Interviewer: The target is the transcription elongation factor SPT4 homolog from flowering plants: MGSAPAQIPTSFGHELRACLRCRLVKTYDQFRDAGCENCPFFKMEEDHERIVEVTTPNFNGIISVMDPSRSWAARWLRIGKFAPGCYTLAVSEPLTEEMQHVCQEERVQYVPPKRM

The starting binder is an antibody Fv: VH: DVQLQESGPSLVKPSQTLSLTCSVTGDTSRTRAWSWIRKFPGNRLEYMGYVRYSGSTNYNPSLKSRISITRDTSKNQYYLDLNSVTTEDTATYYCANRGLRYWGQGTLVTVSA VL: DIVLTQSPATLSVTPGNSVSLSCRASQSIDKFLHWYQQKSHESPRLLIKYASERASGIPSRFRGRGRGTRFRLSINSVETEDFGMYFCQQFITILKTFGGGTKLEIK

A model of the two together, with the target as the first chain:
Amino acid sequence: MGSAPAQIPTSFGHELRACLRCRLVKTYDQFRDAGCENCPFFKMEEDHERIVEVTTPNFNGIISVMDPSRSWAARWLRIGKFAPGCYTLAVSEPLTEEMQHVCQEERVQYVPPKRM
Amino acid sequence: DVQLQESGPSLVKPSQTLSLTCSVTGDTSRTRAWSWIRKFPGNRLEYMGYVRYSGSTNYNPSLKSRISITRDTSKNQYYLDLNSVTTEDTATYYCANRGLRYWGQGTLVTVSA
Amino acid sequence: DIVLTQSPATLSVTPGNSVSLSCRASQSIDKFLHWYQQKSHESPRLLIKYASERASGIPSRFRGRGRGTRFRLSINSVETEDFGMYFCQQFITILKTFGGGTKLEIK
């Protein structure tokens, strides 16, 4: 089961957001239309409050990763198991406790950001 | 495919608790949240609040002392309780998803002595 | 605390004519505004999402525009089935609020 690539951001402006779990970077509209390719269990499509809850505009750095499973950068960033796509180096806030619980129920890994 | 239906009494006396049920079919996702909205005579709409599958809630501050929204996930049902009602609570009550894309048919509740 | 002010309160129109409805927000809500139609004895129906995108199944005569604090809903060549109430609704905050509505009625 190969990973299909995630969408690539259609613009690189103030509408970019990063997924708080997997750090995938897309525009708000891309998250609204198709969700996070790595986190379908968030069910964020067409749900503004969920999008704001599980994504953030507050992130630092963007890297394009075409083969995450074989990339030293992807291993360092802990995205080696995620779809090819654009990822942020860091997000400045964790998932809410409610959404961390969702990750636990879905049996998927969540690693909170390191303290600055 | 998502369908919502409100049920409950159409007449409630002042000072009693207004209690309504929203039955949801076609969506049992654990990540969804369900809302109550009411429309007063004169066509004013008021968002009342929502409950998540987990049971966590968010209420309109104007109702916070009187409102309770709960759920029974085994029945996929969501409940509104509004305490200490007055005639000002006469309205058509709707349930909907949190994003307000899917709405129930609405139920008119009259508060009258 | 975001107040939406709709105008006019009532709009009388002959079928075939076009109309424009206004919704103003007390502070910027960016594009996070929906428009709903509610006909007599029916539930609200989502017409326009995100200020400008027609919801599924909505005829092309309905058009939304705006961003920030000023929004409009246009209906080209009003049809008899279009009469009823129209509401704008902001969702930038958790506490969703609605405009007071515009009643579209036959002239």

What does the site look like?

Designer: It is a highly charged stretch of helices and loops. With residues numbered sequentially along each chain, VH faces the target's acidic Asp47, Glu49, Glu53 and Glu98, along with its basic Lys43 and Arg50. VL sets aromatic rings against target Tyr28, Arg32 and His48, with salt bridges nearby. All the structures and outcomes here are computed, and none has been confirmed by experiment.

Interviewer: The first round puts arginine in place of VL Tyr50. What happens?

Designer: Predicted binding is sharply reduced. This CDR-L2 tyrosine hydrogen-bonds to target Tyr28 and lies against both that ring and target Arg32. With arginine, no reliable binding arrangement emerges. The likely cost is the lost ring and hydroxyl, perhaps compounded by a positive charge beside target Arg32.

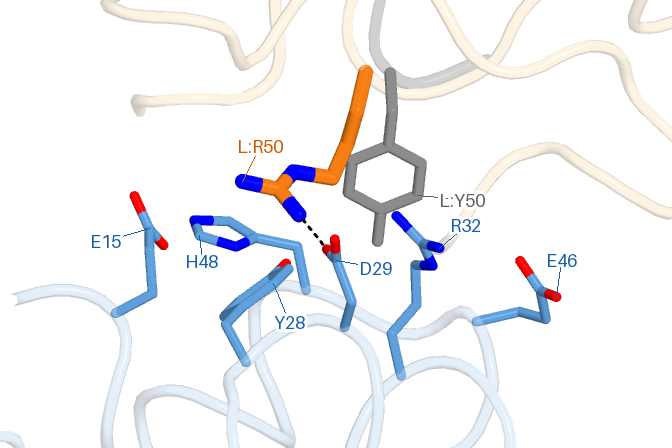
Arginine (orange) in place of VL Tyr50 (gray), with target residues including Tyr28 and Arg32 in blue. These views use one predicted model apiece and draw its polar contacts as dashes; the text goes by what most predictions agree on, which may be fewer bonds.

Interviewer: What about arginine in place of VL Lys31, with valine in place of VL Phe32?

Designer: The pair ranks far lower than the starting design. In CDR-L1, the lysine forms a salt bridge with target Asp29, while the phenylalanine rests against target Tyr28 and His48. The variant cannot be placed with confidence. Valine may be too short to span those rings, but this round does not separate the substitutions.

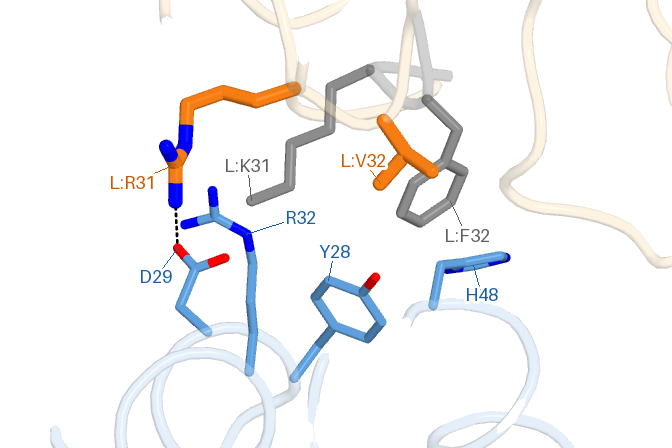
Arginine in place of VL Lys31 and valine in place of VL Phe32, with target Tyr28, Asp29, Arg32 and His48.

Interviewer: And serine in place of VL Phe91?

Designer: That is computed to be strongly unfavorable. This CDR-L3 residue presses against target His48 and hydrogen-bonds to it through the backbone. Serine has the same backbone atoms, yet the complex becomes uncertain, which suggests that the ring provides important support.

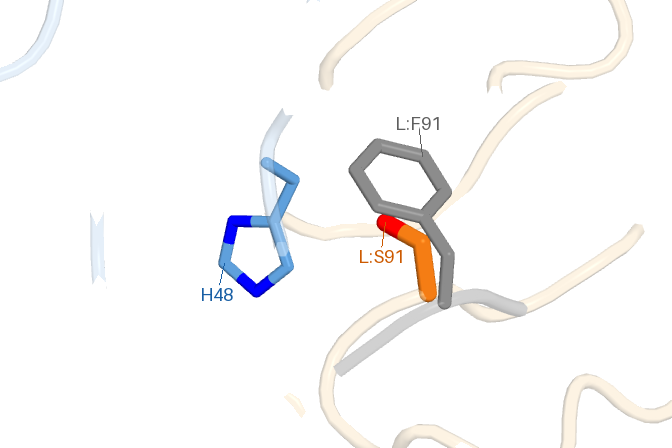
Serine in place of VL Phe91, with target His48.

Interviewer: Next comes serine in place of VH Gly99, with arginine in place of VL Lys31.

Designer: Predicted binding is improved, and both are carried into the best design so far. The glycine has no consistent partner, whereas serine grazes target Glu46. Arginine keeps the salt bridge to target Asp29 and adds one to target Glu15, plausibly through its longer reach and broader charged group. Elsewhere, VH Tyr50 and VL Ile94 gain contact with target Glu49. Neither substitution can take sole credit, but valine now looks the likelier cause of the earlier CDR-L1 setback.

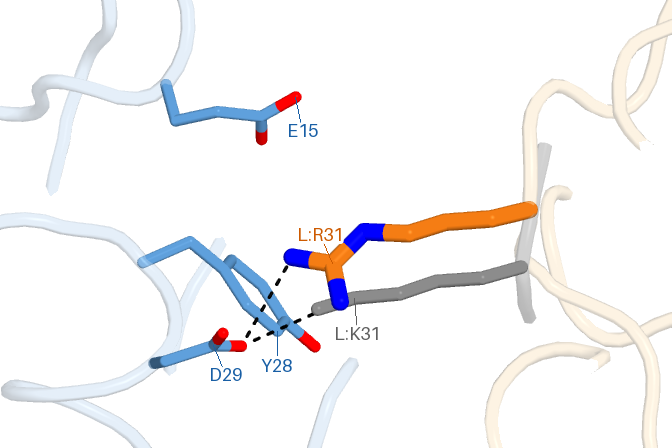
Arginine in place of VL Lys31, with target Glu15, Tyr28 and Asp29.

Interviewer: How does that design respond to alanine in place of VH Ser99 and proline in place of VL Tyr50?

Designer: It underperforms badly in silico, with no dependable fit to the target. The serine only brushes target Glu46, so I suspect the loss of the tyrosine's contacts with target Tyr28 and Arg32. Proline could also distort the loop.

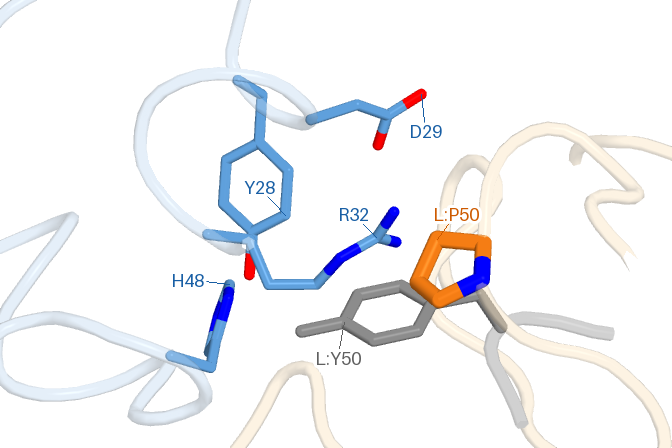
Proline in place of VL Tyr50, with target Tyr28, Asp29, Arg32 and His48.

Interviewer: What of asparagine in place of VH Ser56 and glycine in place of VL Arg31?

Designer: Together they are expected to hurt. Asparagine turns a marginal contact with target Glu98 into a hydrogen bond, but glycine gives up the salt bridges to target Glu15 and Asp29. VL Arg67 also loses target Glu15, and contacts with target Glu49 thin out. Those losses seem to outweigh the new bond.

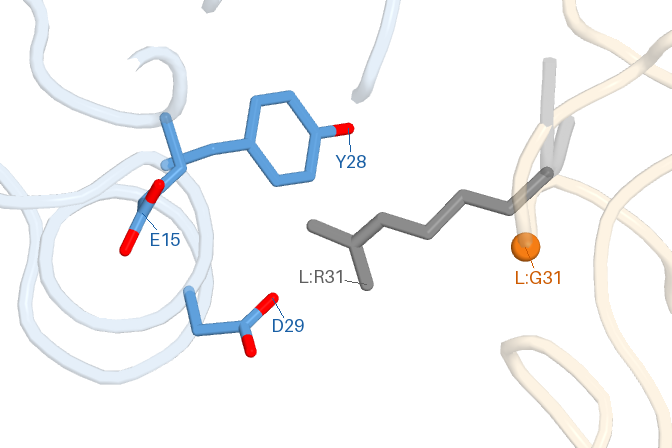
Glycine in place of VL Arg31, with target Glu15, Tyr28 and Asp29.

Interviewer: How does valine in place of VL Tyr50 fare?

Designer: It ranks far below the best design so far, and its placement is unresolved. Valine can neither hydrogen-bond to target Tyr28 through its side chain nor offer a flat face to target Arg32. Since it is uncharged, repulsion alone is unlikely to explain the earlier arginine result. The common factor is the missing tyrosine.

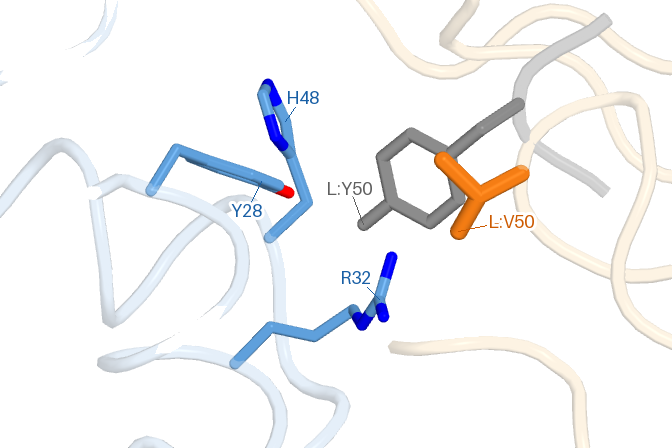
Valine in place of VL Tyr50, with target Tyr28, Arg32 and His48.

Interviewer: And aspartate in place of VH Arg32?

Designer: This is computed to be favorable and joins the best design so far. The CDR-H1 arginine only skims target Lys43 and Glu45, while aspartate forms a salt bridge with target Arg50. Although the site is largely acidic, this position apparently benefits from matching a basic neighbor.

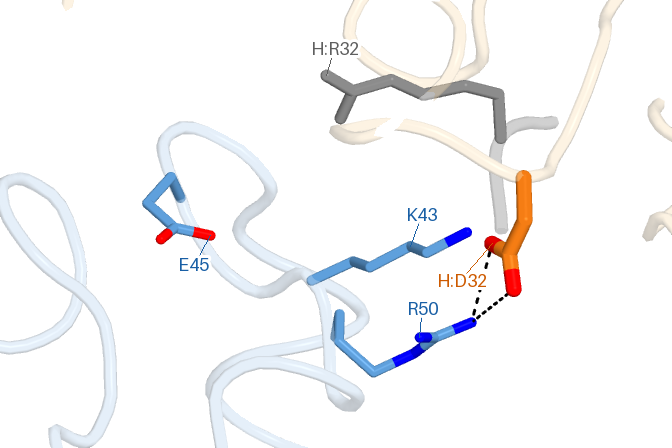
Aspartate in place of VH Arg32, with target Lys43, Glu45 and Arg50.

Interviewer: What comes of leucine in place of VH Tyr50, plus aspartate in place of VH Ser54?

Designer: Predicted binding is greatly reduced. Leucine loses the tyrosine's hydrogen bond and packing with target Glu49. Aspartate replaces a hydrogen bond to target Glu98 with a close approach of negative charges. VH Arg52 also loses its salt bridge to target Glu53. Either CDR-H2 substitution could be responsible.

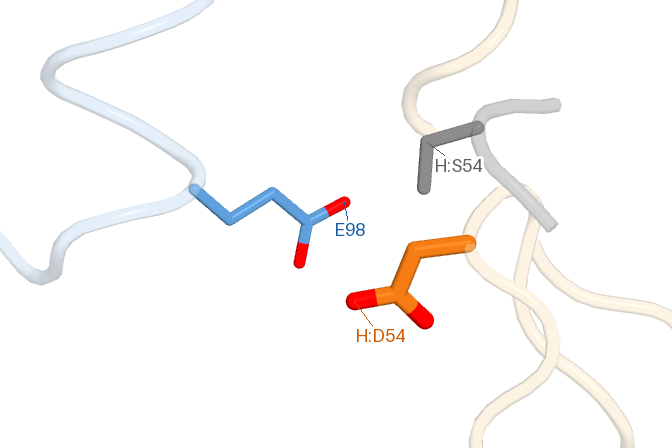
Aspartate in place of VH Ser54, with target Glu98.

Interviewer: Now lysine in place of VH Arg30, with methionine in place of VH Arg98?

Designer: Predicted binding is essentially unchanged, and neither is kept. Lysine, like the arginine it replaces, makes only glancing contact with target Lys43 and Glu45. In CDR-H3, methionine trades salt bridges with target Asp47 and Glu49 for packing against them, and removes a positive charge near target Arg50. VH Arg52 picks up target Asp47 while losing other acidic partners. Gains and losses may roughly cancel.

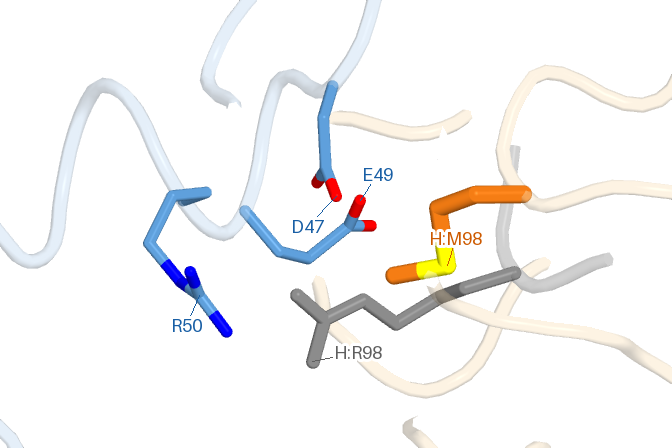
Methionine in place of VH Arg98, with target Asp47, Glu49 and Arg50.

Interviewer: What does phenylalanine in place of VH Asp32 do?

Designer: It underperforms in silico. The salt bridge to target Arg50 disappears, and the ring scarcely reaches target Lys43. With both arginine and phenylalanine ranking below aspartate, charge pairing seems more useful here than bulk.

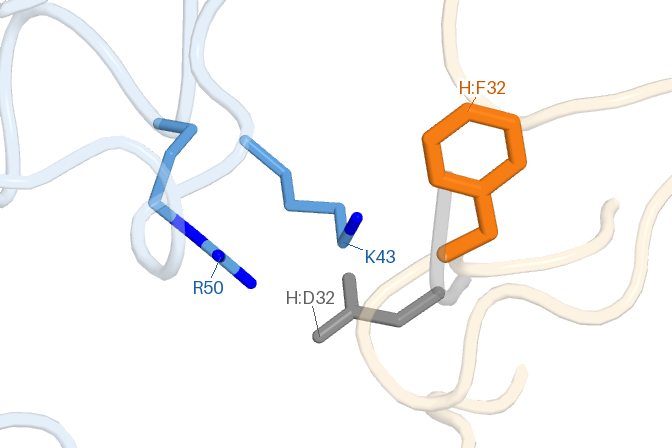
Phenylalanine in place of VH Asp32, with target Lys43 and Arg50.

Interviewer: Take histidine in place of VL Tyr50 and asparagine in place of VL Phe91.

Designer: That combination is expected to hurt severely. The original rings cover target Tyr28, Arg32 and His48, and without them no convincing complex is predicted. Histidine is aromatic, but smaller and more polar than tyrosine. Whether it could serve alone remains open.

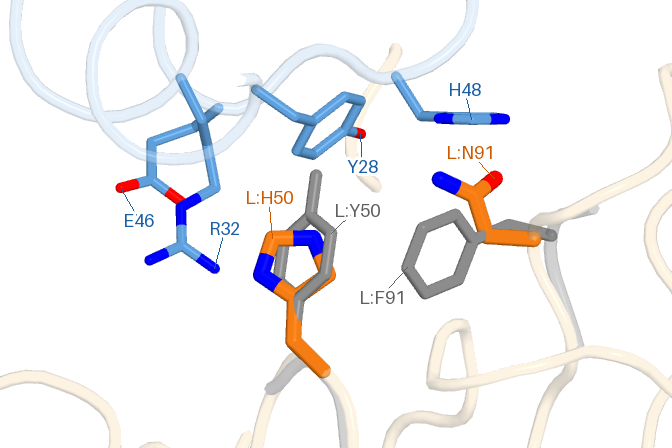
Histidine in place of VL Tyr50 and asparagine in place of VL Phe91, laid onto the earlier design's pose, with target Tyr28, Arg32 and His48.

Interviewer: And asparagine in place of VL Phe91 alongside phenylalanine in place of VH Tyr50?

Designer: This ranks much lower than the best design so far. Asparagine hydrogen-bonds to target His48 and sits against it, but the binder shifts position. VH Phe50, lacking the hydroxyl, no longer engages target Glu49, and VH Arg52 loses salt bridges to target Glu49 and Glu98. New local bonds can thus accompany a poorer overall prediction, though the blame cannot be divided here.

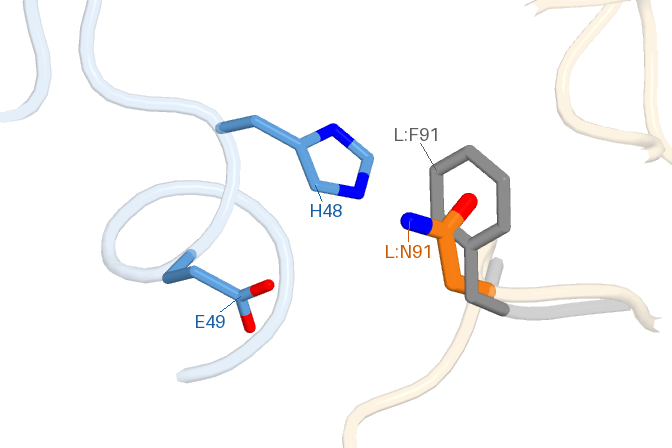
Asparagine in place of VL Phe91, with the old binder laid onto the new pose, beside target His48 and Glu49.

Interviewer: How about glutamate in place of VL Arg31 and asparagine in place of VL Tyr50?

Designer: They are computed to be highly unfavorable, leaving the binding geometry in doubt. Glutamate puts a negative charge where arginine pairs with target Asp29. Asparagine can form hydrogen bonds, but probably cannot reproduce the tyrosine's broad contact with target Tyr28 and Arg32.

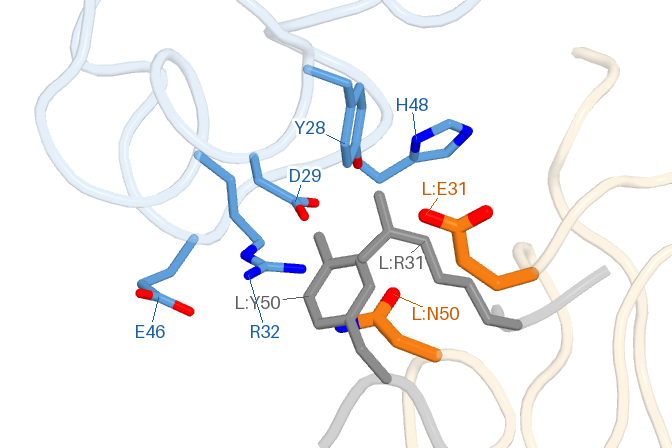
Glutamate in place of VL Arg31 and asparagine in place of VL Tyr50, with target Tyr28, Asp29 and Arg32.

Interviewer: What happens with tyrosine in place of VH Arg98 and threonine in place of VL Tyr50?

Designer: The variant underperforms by a wide margin in silico. It removes the side chains engaging target Asp47 and Glu49 on one side and target Tyr28 and Arg32 on the other, and yields no trustworthy arrangement. Replacing VL Tyr50 is so costly in other rounds that this says little about VH Tyr98.

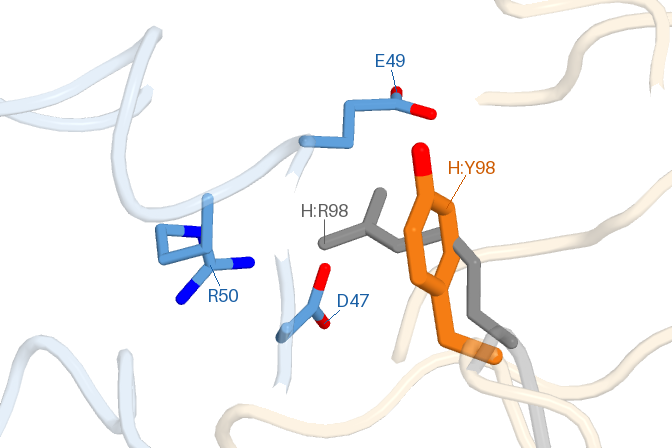
Tyrosine in place of VH Arg98, laid onto the earlier design's pose, with target Asp47, Glu49 and Arg50.

Interviewer: And glutamate in place of VH Arg98, on its own?

Designer: Predicted binding is reduced. The salt bridges to target Asp47 and Glu49 vanish, and glutamate lies against the similarly charged Asp47. Since the methionine variant loses those bridges at little apparent cost, repulsion is the likelier explanation.

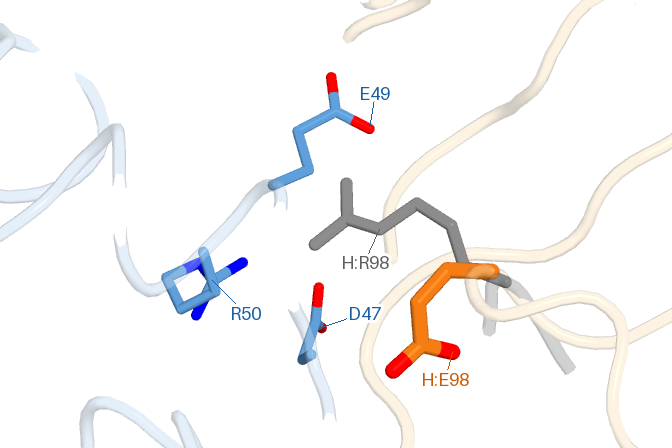
Glutamate in place of VH Arg98, with target Asp47, Glu49 and Arg50.

Interviewer: What about arginine in place of VH Ser56, with isoleucine in place of VH Arg98?

Designer: This outperforms the best design so far in silico, and both are kept. Where serine hydrogen-bonds to target Glu98, arginine forms salt bridges with target Glu49, Glu53 and Glu98, despite approaching target Arg50. Isoleucine gives up the old salt bridges but nestles against target Asp47. VH Arg52 switches from target Glu53 and Glu98 to Asp47, and VH Ser99 settles against target Glu46. The positive charge may be better placed in CDR-H2, although neither substitution is tested alone.

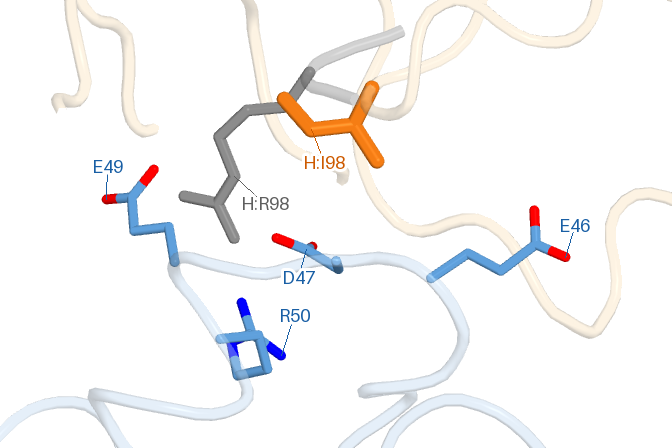
Isoleucine in place of VH Arg98, with target Glu46, Asp47, Glu49 and Arg50.

Interviewer: Which design is best overall?

Designer: That one, which ranks far higher than the start and has a confidently predicted interface. It carries VH Asp32, Arg56, Ile98 and Ser99, plus VL Arg31: VH: DVQLQESGPSLVKPSQTLSLTCSVTGDTSRTDAWSWIRKFPGNRLEYMGYVRYSGRTNYNPSLKSRISITRDTSKNQYYLDLNSVTTEDTATYYCANISLRYWGQGTLVTVSA VL: DIVLTQSPATLSVTPGNSVSLSCRASQSIDRFLHWYQQKSHESPRLLIKYASERASGIPSRFRGRGRGTRFRLSINSVETEDFGMYFCQQFITILKTFGGGTKLEIK

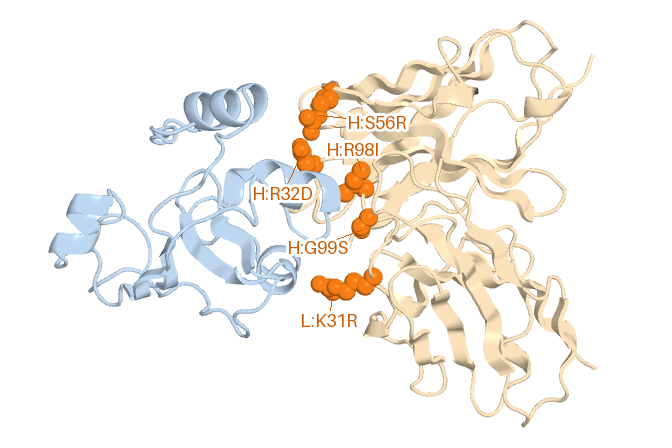
The whole final complex, with the target pale blue, the binder pale orange and side chains that differ from the start as orange spheres.

Interviewer: So what does this target want from a binder?

Designer: The predictions favor an aromatic patch, VL Phe32, Tyr50 and Phe91, over target Tyr28, Arg32 and His48. The evidence is clearest for the latter two binder positions, where single substitutions are very costly. They also favor keeping VH Tyr50 against target Glu49, though that rests on paired substitutions.

Around the rings, they favor locally matched charges: VL Arg31 for target Glu15 and Asp29, VH Arg52 and Arg56 for the acidic cluster around target Glu49, and VH Asp32 for target Arg50. VH position 98 accepts a hydrophobic side chain in the combinations seen. The changes expected to hurt are stripping away the VL rings, removing matched charges at VL 31 or VH 32, and placing an acid beside target Asp47 or, less certainly, target Glu98.